The target was a DUF5678 domain-containing protein: MKENMQNNLDLATMDSWYADHFEELLEKYAGKAIAVLNNEVVAVADTEQEADQLAREEHPNQVPLVLAIPTEEELVCLL

The starting nanobody, numbered sequentially, was: QVQLVESGGGLVQTGDSLRLSCAASGRTSDIYAMGWFRQAPGKERELVAAITWRFGITYYADFAKGRFTISRDNAKNMLYLRMSSLKPEDTAVYYCAAADPSGTNLLNGNPAYWGQGTQVTVSS

Folding the sequences together gives this model.
Amino acid sequence: MKENMQNNLDLATMDSWYADHFEELLEKYAGKAIAVLNNEVVAVADTEQEADQLAREEHPNQVPLVLAIPTEEELVCLL
Amino acid sequence: QVQLVESGGGLVQTGDSLRLSCAASGRTSDIYAMGWFRQAPGKERELVAAITWRFGITYYADFAKGRFTISRDNAKNMLYLRMSSLKPEDTAVYYCAAADPSGTNLLNGNPAYWGQGTQVTVSS
């Protein structure tokens, strides 16, 4: 178990995690970008590039997964 | 089965921009992520960037951050890589890749499907 758990790089897991936490992420981070490691938000910034950089500075041996959280206005357009 | 066909490669000069495209066809409903890899002569194939299909969550290798942008168009089954500020060290064959749910891991270099590759050459 522990040898095969050294990375958290499964993209399918990330989509499922995002779907499961979407309302919480929207409430906390609407209009921001977040970087995620090990299913936890580790950085928040105004842009995806900035969130990525902050996460790598704090966790230099890991590569984060990054996304922009929509605003309420953007969600209306997706309807 | 899924077929991946890249296009948009070519010869450019240092500092130029280039957009690669990848058309996916076949049984694409099983794809959960797509990405771009590259392989320079004499080097191992390496991940450039990846994106999840449903929500567009992205991953970039260090050398690509700030210069390359991955995107997808779900309706057209298209994957894109916009490359800017190109350098001679970006010279490589660029491959489109896709992962499905059964046992594949795109980020570890083990996608289920590969394209044929498109050559990008950046002259100094």

Every structure and binding outcome here was computed rather than measured.

The first candidate was F55R/N105S/L107V. In the binder's CDR2, Phe55 lay against target Asp15, Tyr18 and Ala19, with a backbone hydrogen bond to Asp15. In CDR3, Asn105 grazed target Leu9 and Leu107 rested on Leu11. Grafting these mutations onto the starting design loosened its predicted grip, so the original remained the parent. No reliable binding arrangement emerged, possibly because arginine and the smaller valine covered the target's hydrophobic side chains less well.

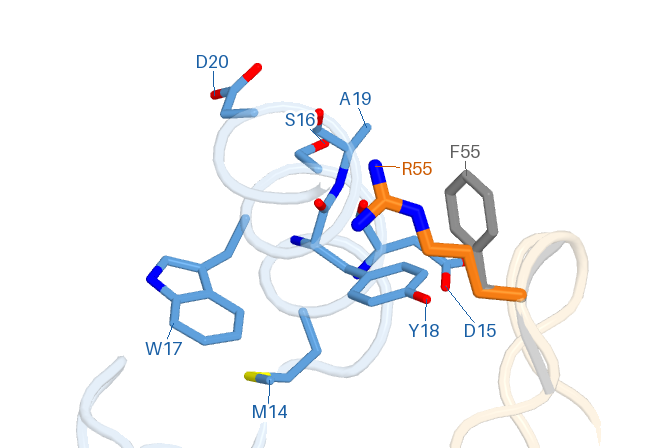
F55R is laid onto the parent's pose near target Asp15, Tyr18 and Ala19, with the old side chain gray, the new one orange and target residues blue. Dashes in these pictures mark polar contacts in a single prediction; only those that persist from model to model count as bonds in the text.

Y32K/L107K replaced two residues touching target Leu11, with Tyr32 of CDR1 also reaching target Ala12. Relative to the parent, this made a far poorer predicted binder. The complex could not be modelled with confidence, perhaps because two charged lysines were costly to bury against a nonpolar patch.

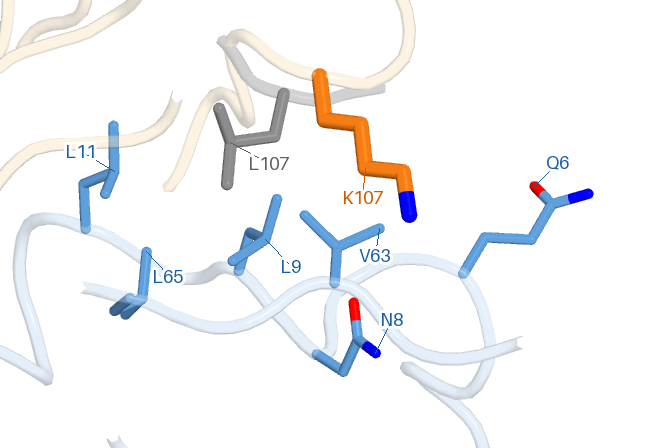
L107K is shown near target Leu9, Leu11 and Leu65.

A33P/T58R changed Ala33, a CDR1 contact for target Leu11, and Thr58, a CDR2 residue hydrogen-bonded to the backbone of target Val66. Basically, the pair pushed predicted binding upward and became the parent. Arg58 kept the backbone-to-backbone bond and added a salt bridge to target Glu48. Pro33 touched both Leu11 and Ala12, which binder Tyr32 no longer reached. The charge pairing, a stiffer CDR1 or both may have helped.

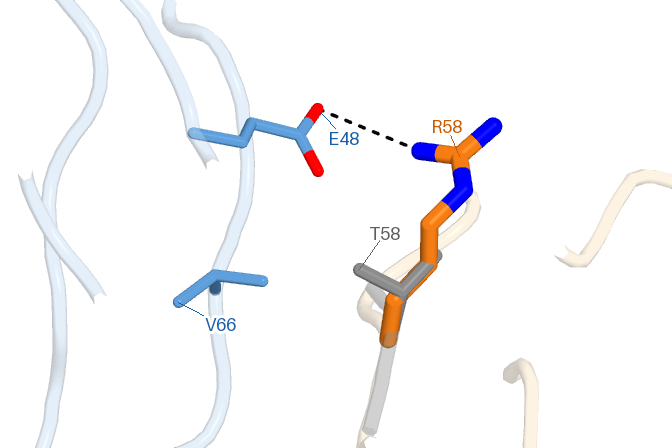
T58R is shown with target Glu48 and Val66.

I31R/R54L altered Ile31, which had no consistent partner, and Arg54, which lay against target Asp15 and bonded to it through the backbone. Adding these mutations left the modelled grip about unchanged, and the parent stayed. Arg31 found no steady partner either, while Leu54 preserved both Asp15 contacts, suggesting that they did not need a positive side chain.

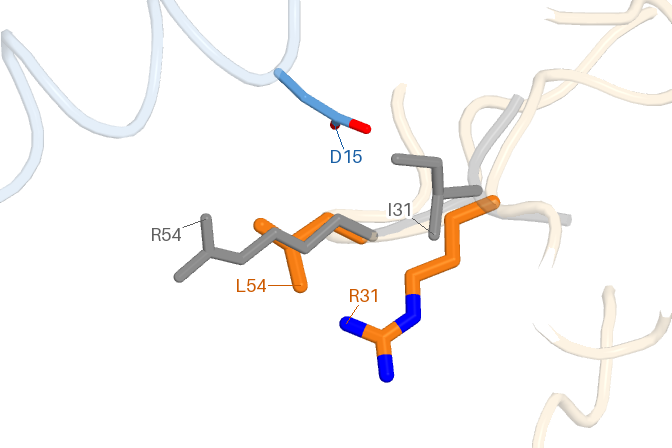
R54L and I31R appear with target Asp15.

In W53H/L107I/N108K, the old Trp53 only brushed target Asp15, Leu107 sat on Leu11, and Asn108 made no lasting contact. The result was a better predicted binder than the parent, and all three mutations were carried forward. His53 made a backbone hydrogen bond to Asp15, Ile107 stayed on Leu11 and Lys108 grazed target Asn8, although binder Leu106 left Leu11. The smaller histidine may have let CDR2 settle around the aspartate, but it was never tested alone.

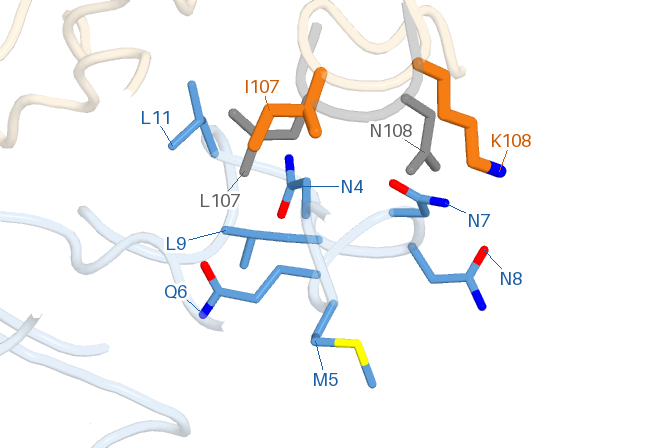
L107I and N108K are shown near target Asn8, Leu9 and Leu11.

Y59R/I107L restored the leucine facing target Leu11 and replaced Tyr59, which covered target Val63 and Leu65 and hydrogen-bonded to Asn4. This pushed predicted binding sharply downward, leaving no dependable pose. Since leucine had served at 107 before, the likelier cause was trading an aromatic ring for a charge over hydrophobic residues.

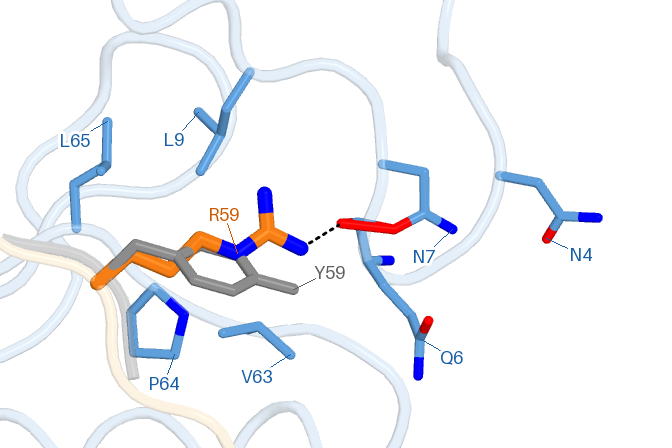
Y59R appears beside target Asn4, Val63 and Leu65.

R54H/R58N removed two binder arginines, one against target Asp15 and the other bonded to Glu48 and Val66. Grafting it onto the parent greatly loosened the predicted grip. The binder's placement became uncertain. Position 54 had already tolerated leucine, so suspicion fell mainly on neutral Asn58, which cannot form a salt bridge.

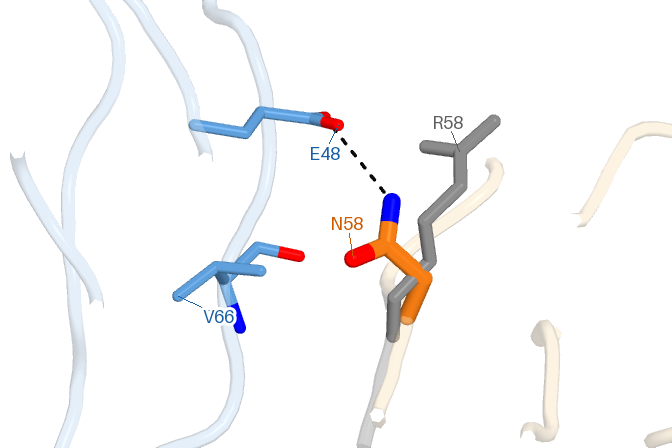
R58N is drawn with target Glu48 and Val66.

Y32S/G56N changed Tyr32, by now without a steady contact, and Gly56, which skimmed target Asp15 and Val66. Relative to the parent, it was a better binder in the prediction and took its place. Ser32 lightly touched target Ala12 and Asp15, Asn56 added a faint contact with target Leu67, and binder Lys65 gained a hydrogen bond to target Gln53. These small additions may have added up, though none clearly explained the gain.

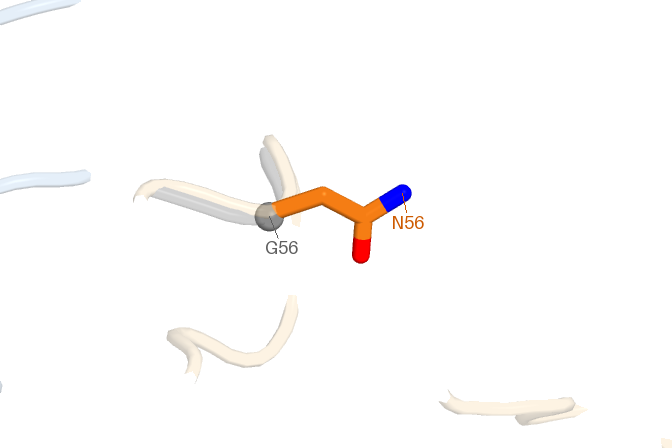
G56N is shown with no target residue near enough to draw.

P33L/R58T replaced the proline on target Leu11 and Ala12 and reverted the arginine paired with Glu48. Computed binding fell steeply, and no trustworthy pose remained. Losing the salt bridge probably mattered, but the starting design had docked with Thr58, so the bulkier Leu33 may also have interfered.

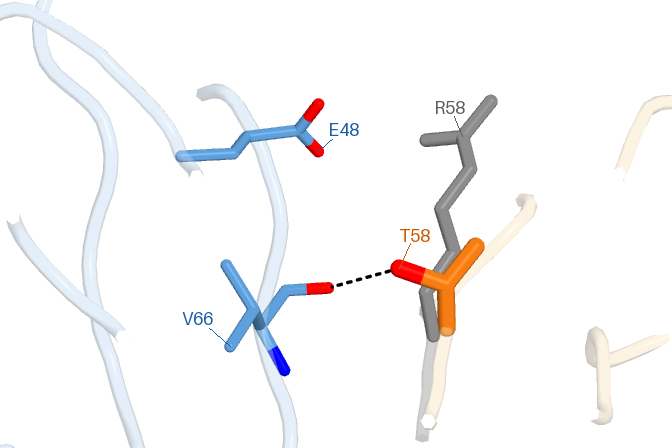
R58T appears with target Glu48 and Val66.

I57V/R58Y/Y59V rewrote three neighbours in CDR2. Ile57 nestled against target Met14, Leu65 and Leu67, Arg58 held Glu48 and Val66, and Tyr59 covered Val63 and Leu65. Together the mutations weakened the modelled grip severely. The new contacts could not be assigned reliably, but two smaller side chains and a lost charge plausibly undermined the fit along the target's strand.

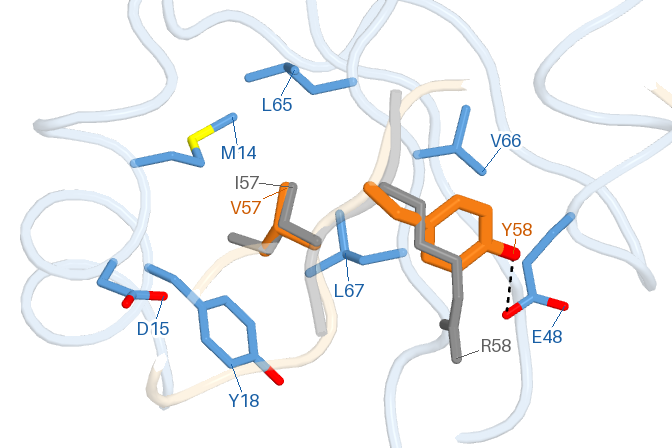
I57V and R58Y are shown among target Met14, Glu48, Leu65, Val66 and Leu67.

S32R/R58S put an arginine where Ser32 brushed target Ala12 and Asp15, and removed the one facing Glu48. This made a far poorer predicted binder than the parent. Arg32 found no steady partner, and Ser58 kept the backbone bond to target Val66 without the salt bridge. Binder Lys65 also lost target Gln53 and sat near the like-charged target Arg56. Backbone pairing alone seemed insufficient at 58.

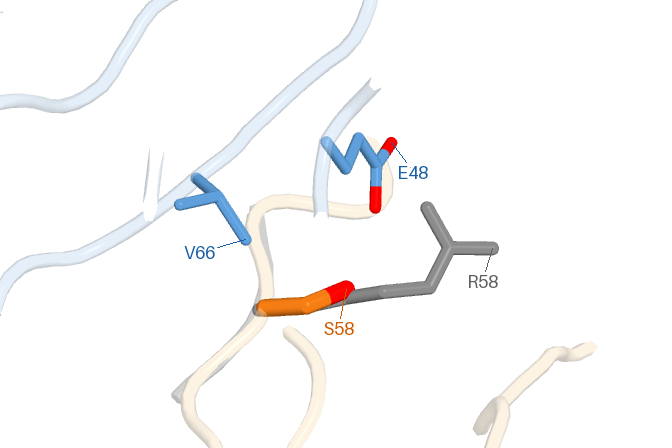
R58S is drawn beside target Glu48 and Val66.

I57S/N105P/I107T changed Ile57 in its hydrophobic cluster, Asn105, now bonded to the backbone of target Leu9, and Ile107, which touched Leu9 and Leu11. The trio drove predicted binding far downward. No convincing complex formed, perhaps because small polar residues replaced two greasy contacts and proline could not supply asparagine's hydrogen bond.

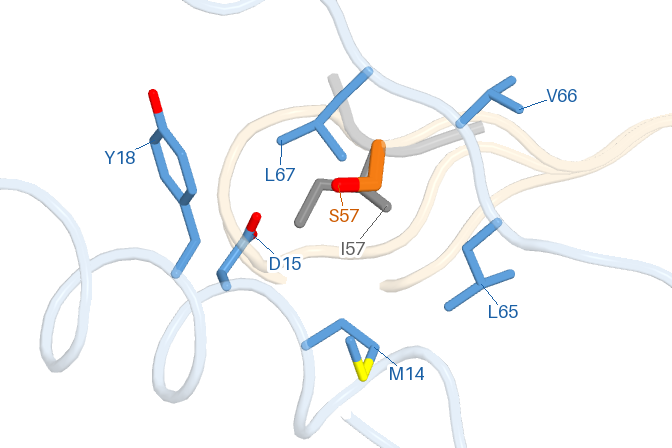
I57S is laid onto the parent's pose near target Met14, Leu65 and Leu67.

R54L/T104S revisited the arginine on target Asp15, this time alongside Thr104, which grazed target Asp10 from CDR3. Grafting the pair onto the parent improved its predicted grip, and both were kept. Leu54 retained the Asp15 contacts and Ser104 had no regular partner, while binder Phe55 lost target Ala19 and binder Lys65 lost its bond to Gln53. The contacts did not explain the improvement.

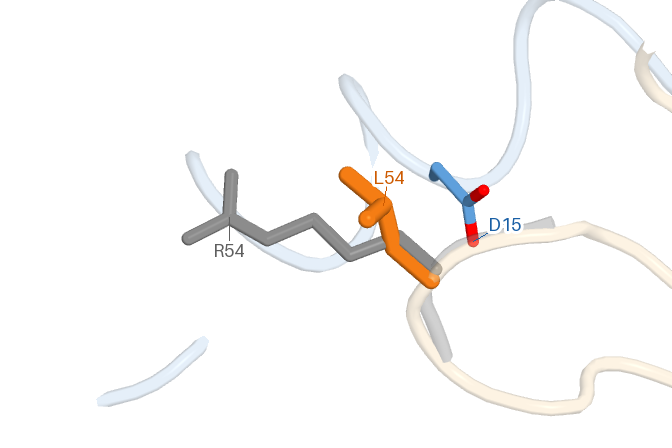
R54L is shown with target Asp15.

N56I/I57L altered Asn56, in light contact with target Val66 and Leu67, and Ile57, against Met14, Leu65 and Leu67. Compared with the parent, the candidate was predicted to be a much poorer binder. Its pose was unresolved. Leucine is about as hydrophobic as isoleucine, so shape may have mattered at 57, or the branched Ile56 may have strained the loop.

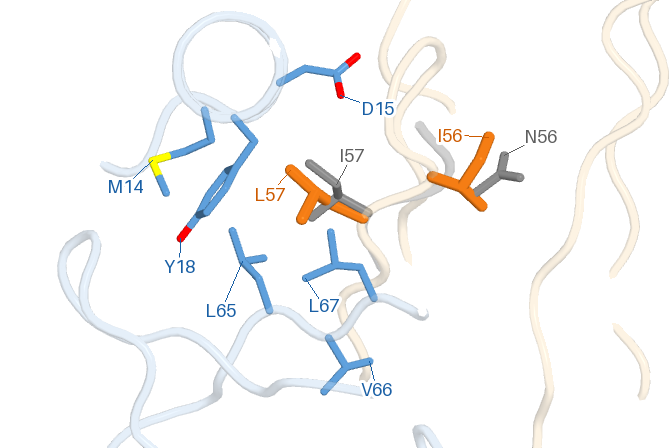
I57L and N56I appear near target Met14, Leu65, Val66 and Leu67.

N56D/I57M/Y59S changed the same two positions plus Tyr59, which now lay on target Leu9, Val63 and Leu65. Expected binding dropped a long way. Asp56 stayed peripheral, and Met57 kept isoleucine's partners while adding target Asp15 and Tyr18. Ser59, however, only skimmed Val63, Pro64 and Leu65. Losing the ring was a plausible cause, and methionine's wider reach did not rescue the candidate.

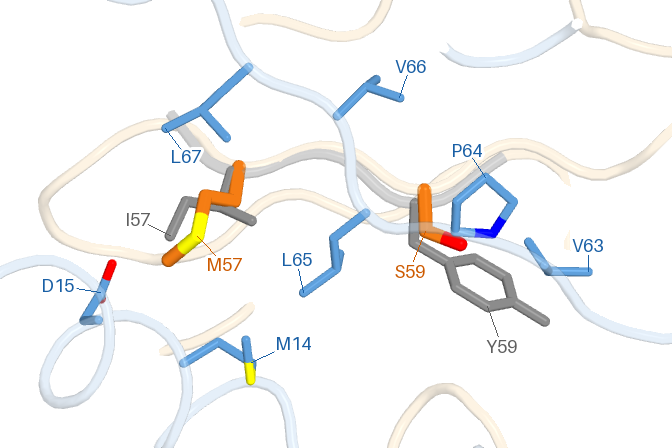
I57M and Y59S are shown with target Met14, Val63, Leu65 and Leu67.

S32Y/R58E reverted the serine near target Ala12 and Asp15 and reversed the charge facing Glu48. On the parent, these mutations greatly loosened the computed grip. Tyr32 made no steady contact, and binder Asn105 lost target Leu9 and Asp10. Glu58 still paired with the Val66 backbone but sat close to Glu48, probably turning attraction into repulsion.

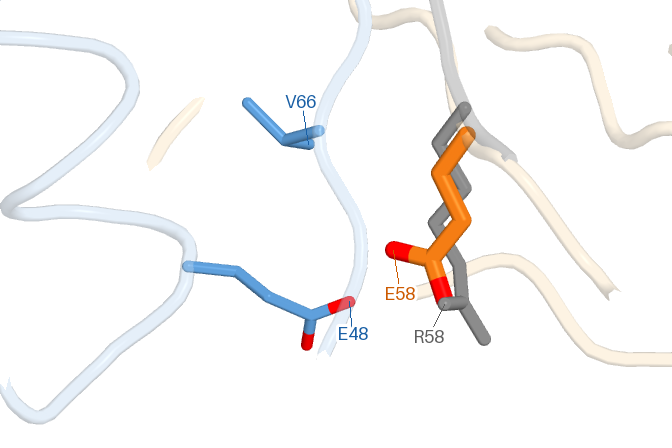
R58E is shown beside target Glu48 and Val66.

P33A/L54R restored two starting residues, replacing the proline on target Leu11 and Ala12 and the leucine on Asp15. Relative to the parent, this made a poorer predicted binder. Ala33 reached only Leu11, Arg54 kept the Asp15 contacts, and binder Tyr59 lost target Leu9. Thinner packing at 33 was a reasonable explanation, although the two reversions were not separated.

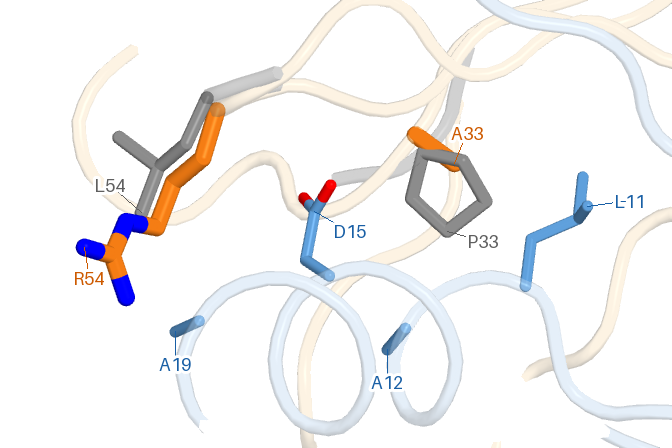
L54R and P33A appear with target Leu11, Ala12 and Asp15.

I51Q/I57V changed Ile51, which had no stable target contact, and shortened Ile57 against Met14, Leu65 and Leu67. This pushed modelled binding steeply downward. Val57 kept all three partners and added target Leu11, which Gln51 also grazed, while binder Tyr59 lost Leu9. The contacts hardly accounted for so large a drop. Valine may have filled the site less snugly, or glutamine may have disturbed the nanobody's own packing.

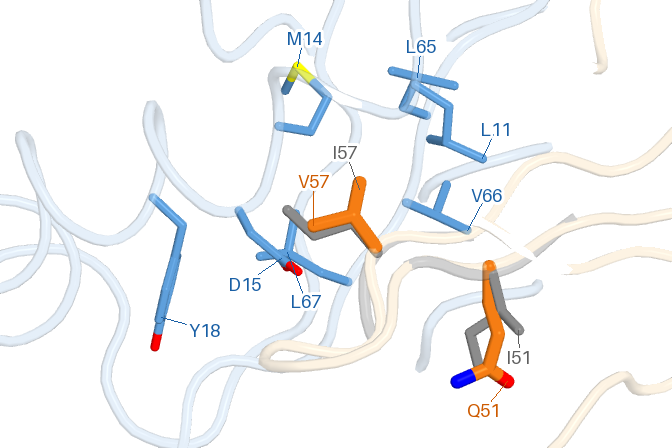
I57V and I51Q are drawn near target Leu11, Met14, Leu65 and Leu67.

F55I/N56Y/Y59L replaced Phe55 on target Asp15 and Tyr18, Asn56 beside Val66 and Leu67, and Tyr59 on Leu9, Val63 and Leu65. Adding these mutations loosened the parent's predicted grip. Ile55 kept phenylalanine's contacts, Tyr56 touched the target only lightly, and Leu59 exchanged target Leu9 for Met5. Aliphatic side chains appeared able to preserve the pose, though perhaps with less coverage than the rings gave.

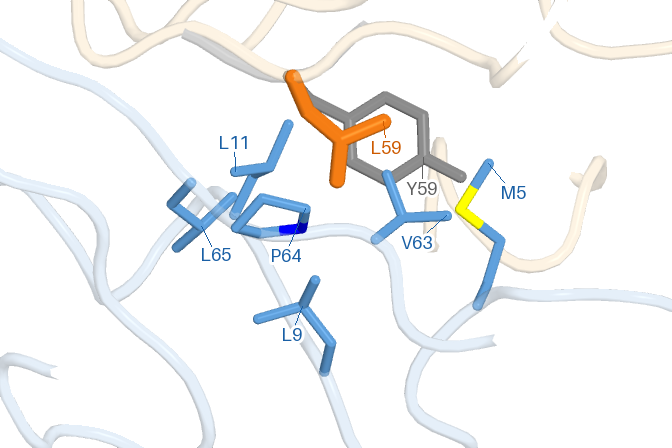
Y59L is shown near target Met5, Leu9, Val63 and Leu65.

The best design overall was the parent formed by R54L/T104S. It carried Y32S/A33P/W53H/R54L/G56N/T58R/T104S/L107I/N108K, had a confidently modelled interface, and was predicted to bind far better than the starting nanobody.

Its sequence was: QVQLVESGGGLVQTGDSLRLSCAASGRTSDISPMGWFRQAPGKERELVAAITHLFNIRYYADFAKGRFTISRDNAKNMLYLRMSSLKPEDTAVYYCAAADPSGSNLIKGNPAYWGQGTQVTVSS

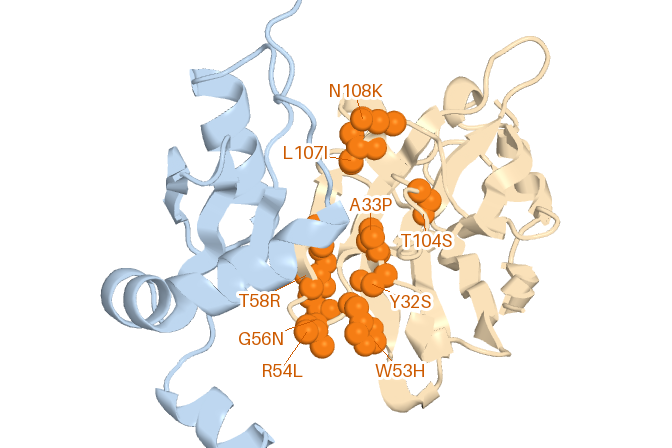
The final complex is shown with the target pale blue, the binder pale orange and the side chains that differ from the start as orange spheres.

Against this target, the predictions favored an interface carried by CDR2. They preferred isoleucine at 57 against target Met14, Leu65 and Leu67, arginine at 58 to pair with Glu48 while its backbone bonded to Val66, and tyrosine at 59 over Leu9, Val63 and Leu65. Target Asp15 was held by binder Thr52 and the backbone of positions 53 to 55, where leucine served at 54 and phenylalanine at 55 also covered target Tyr18. Around this core, the favored design placed nonpolar Pro33 on target Leu11 and Ala12, and used Ile107 for packing and Asn105 for a hydrogen bond at target Leu9. Its framework residues Tyr60, Asp62 and Lys65 met target Arg56 but were never varied.

Because mutations always came in groups, these preferences remained inferences. Still, every candidate that replaced the binder's Phe55, Ile57, Arg58 or Tyr59 was predicted to bind worse, even when the swap looked conservative. The predictions especially argued against an acid facing target Glu48, and against charged or small polar side chains at binder positions 57, 59 and 107.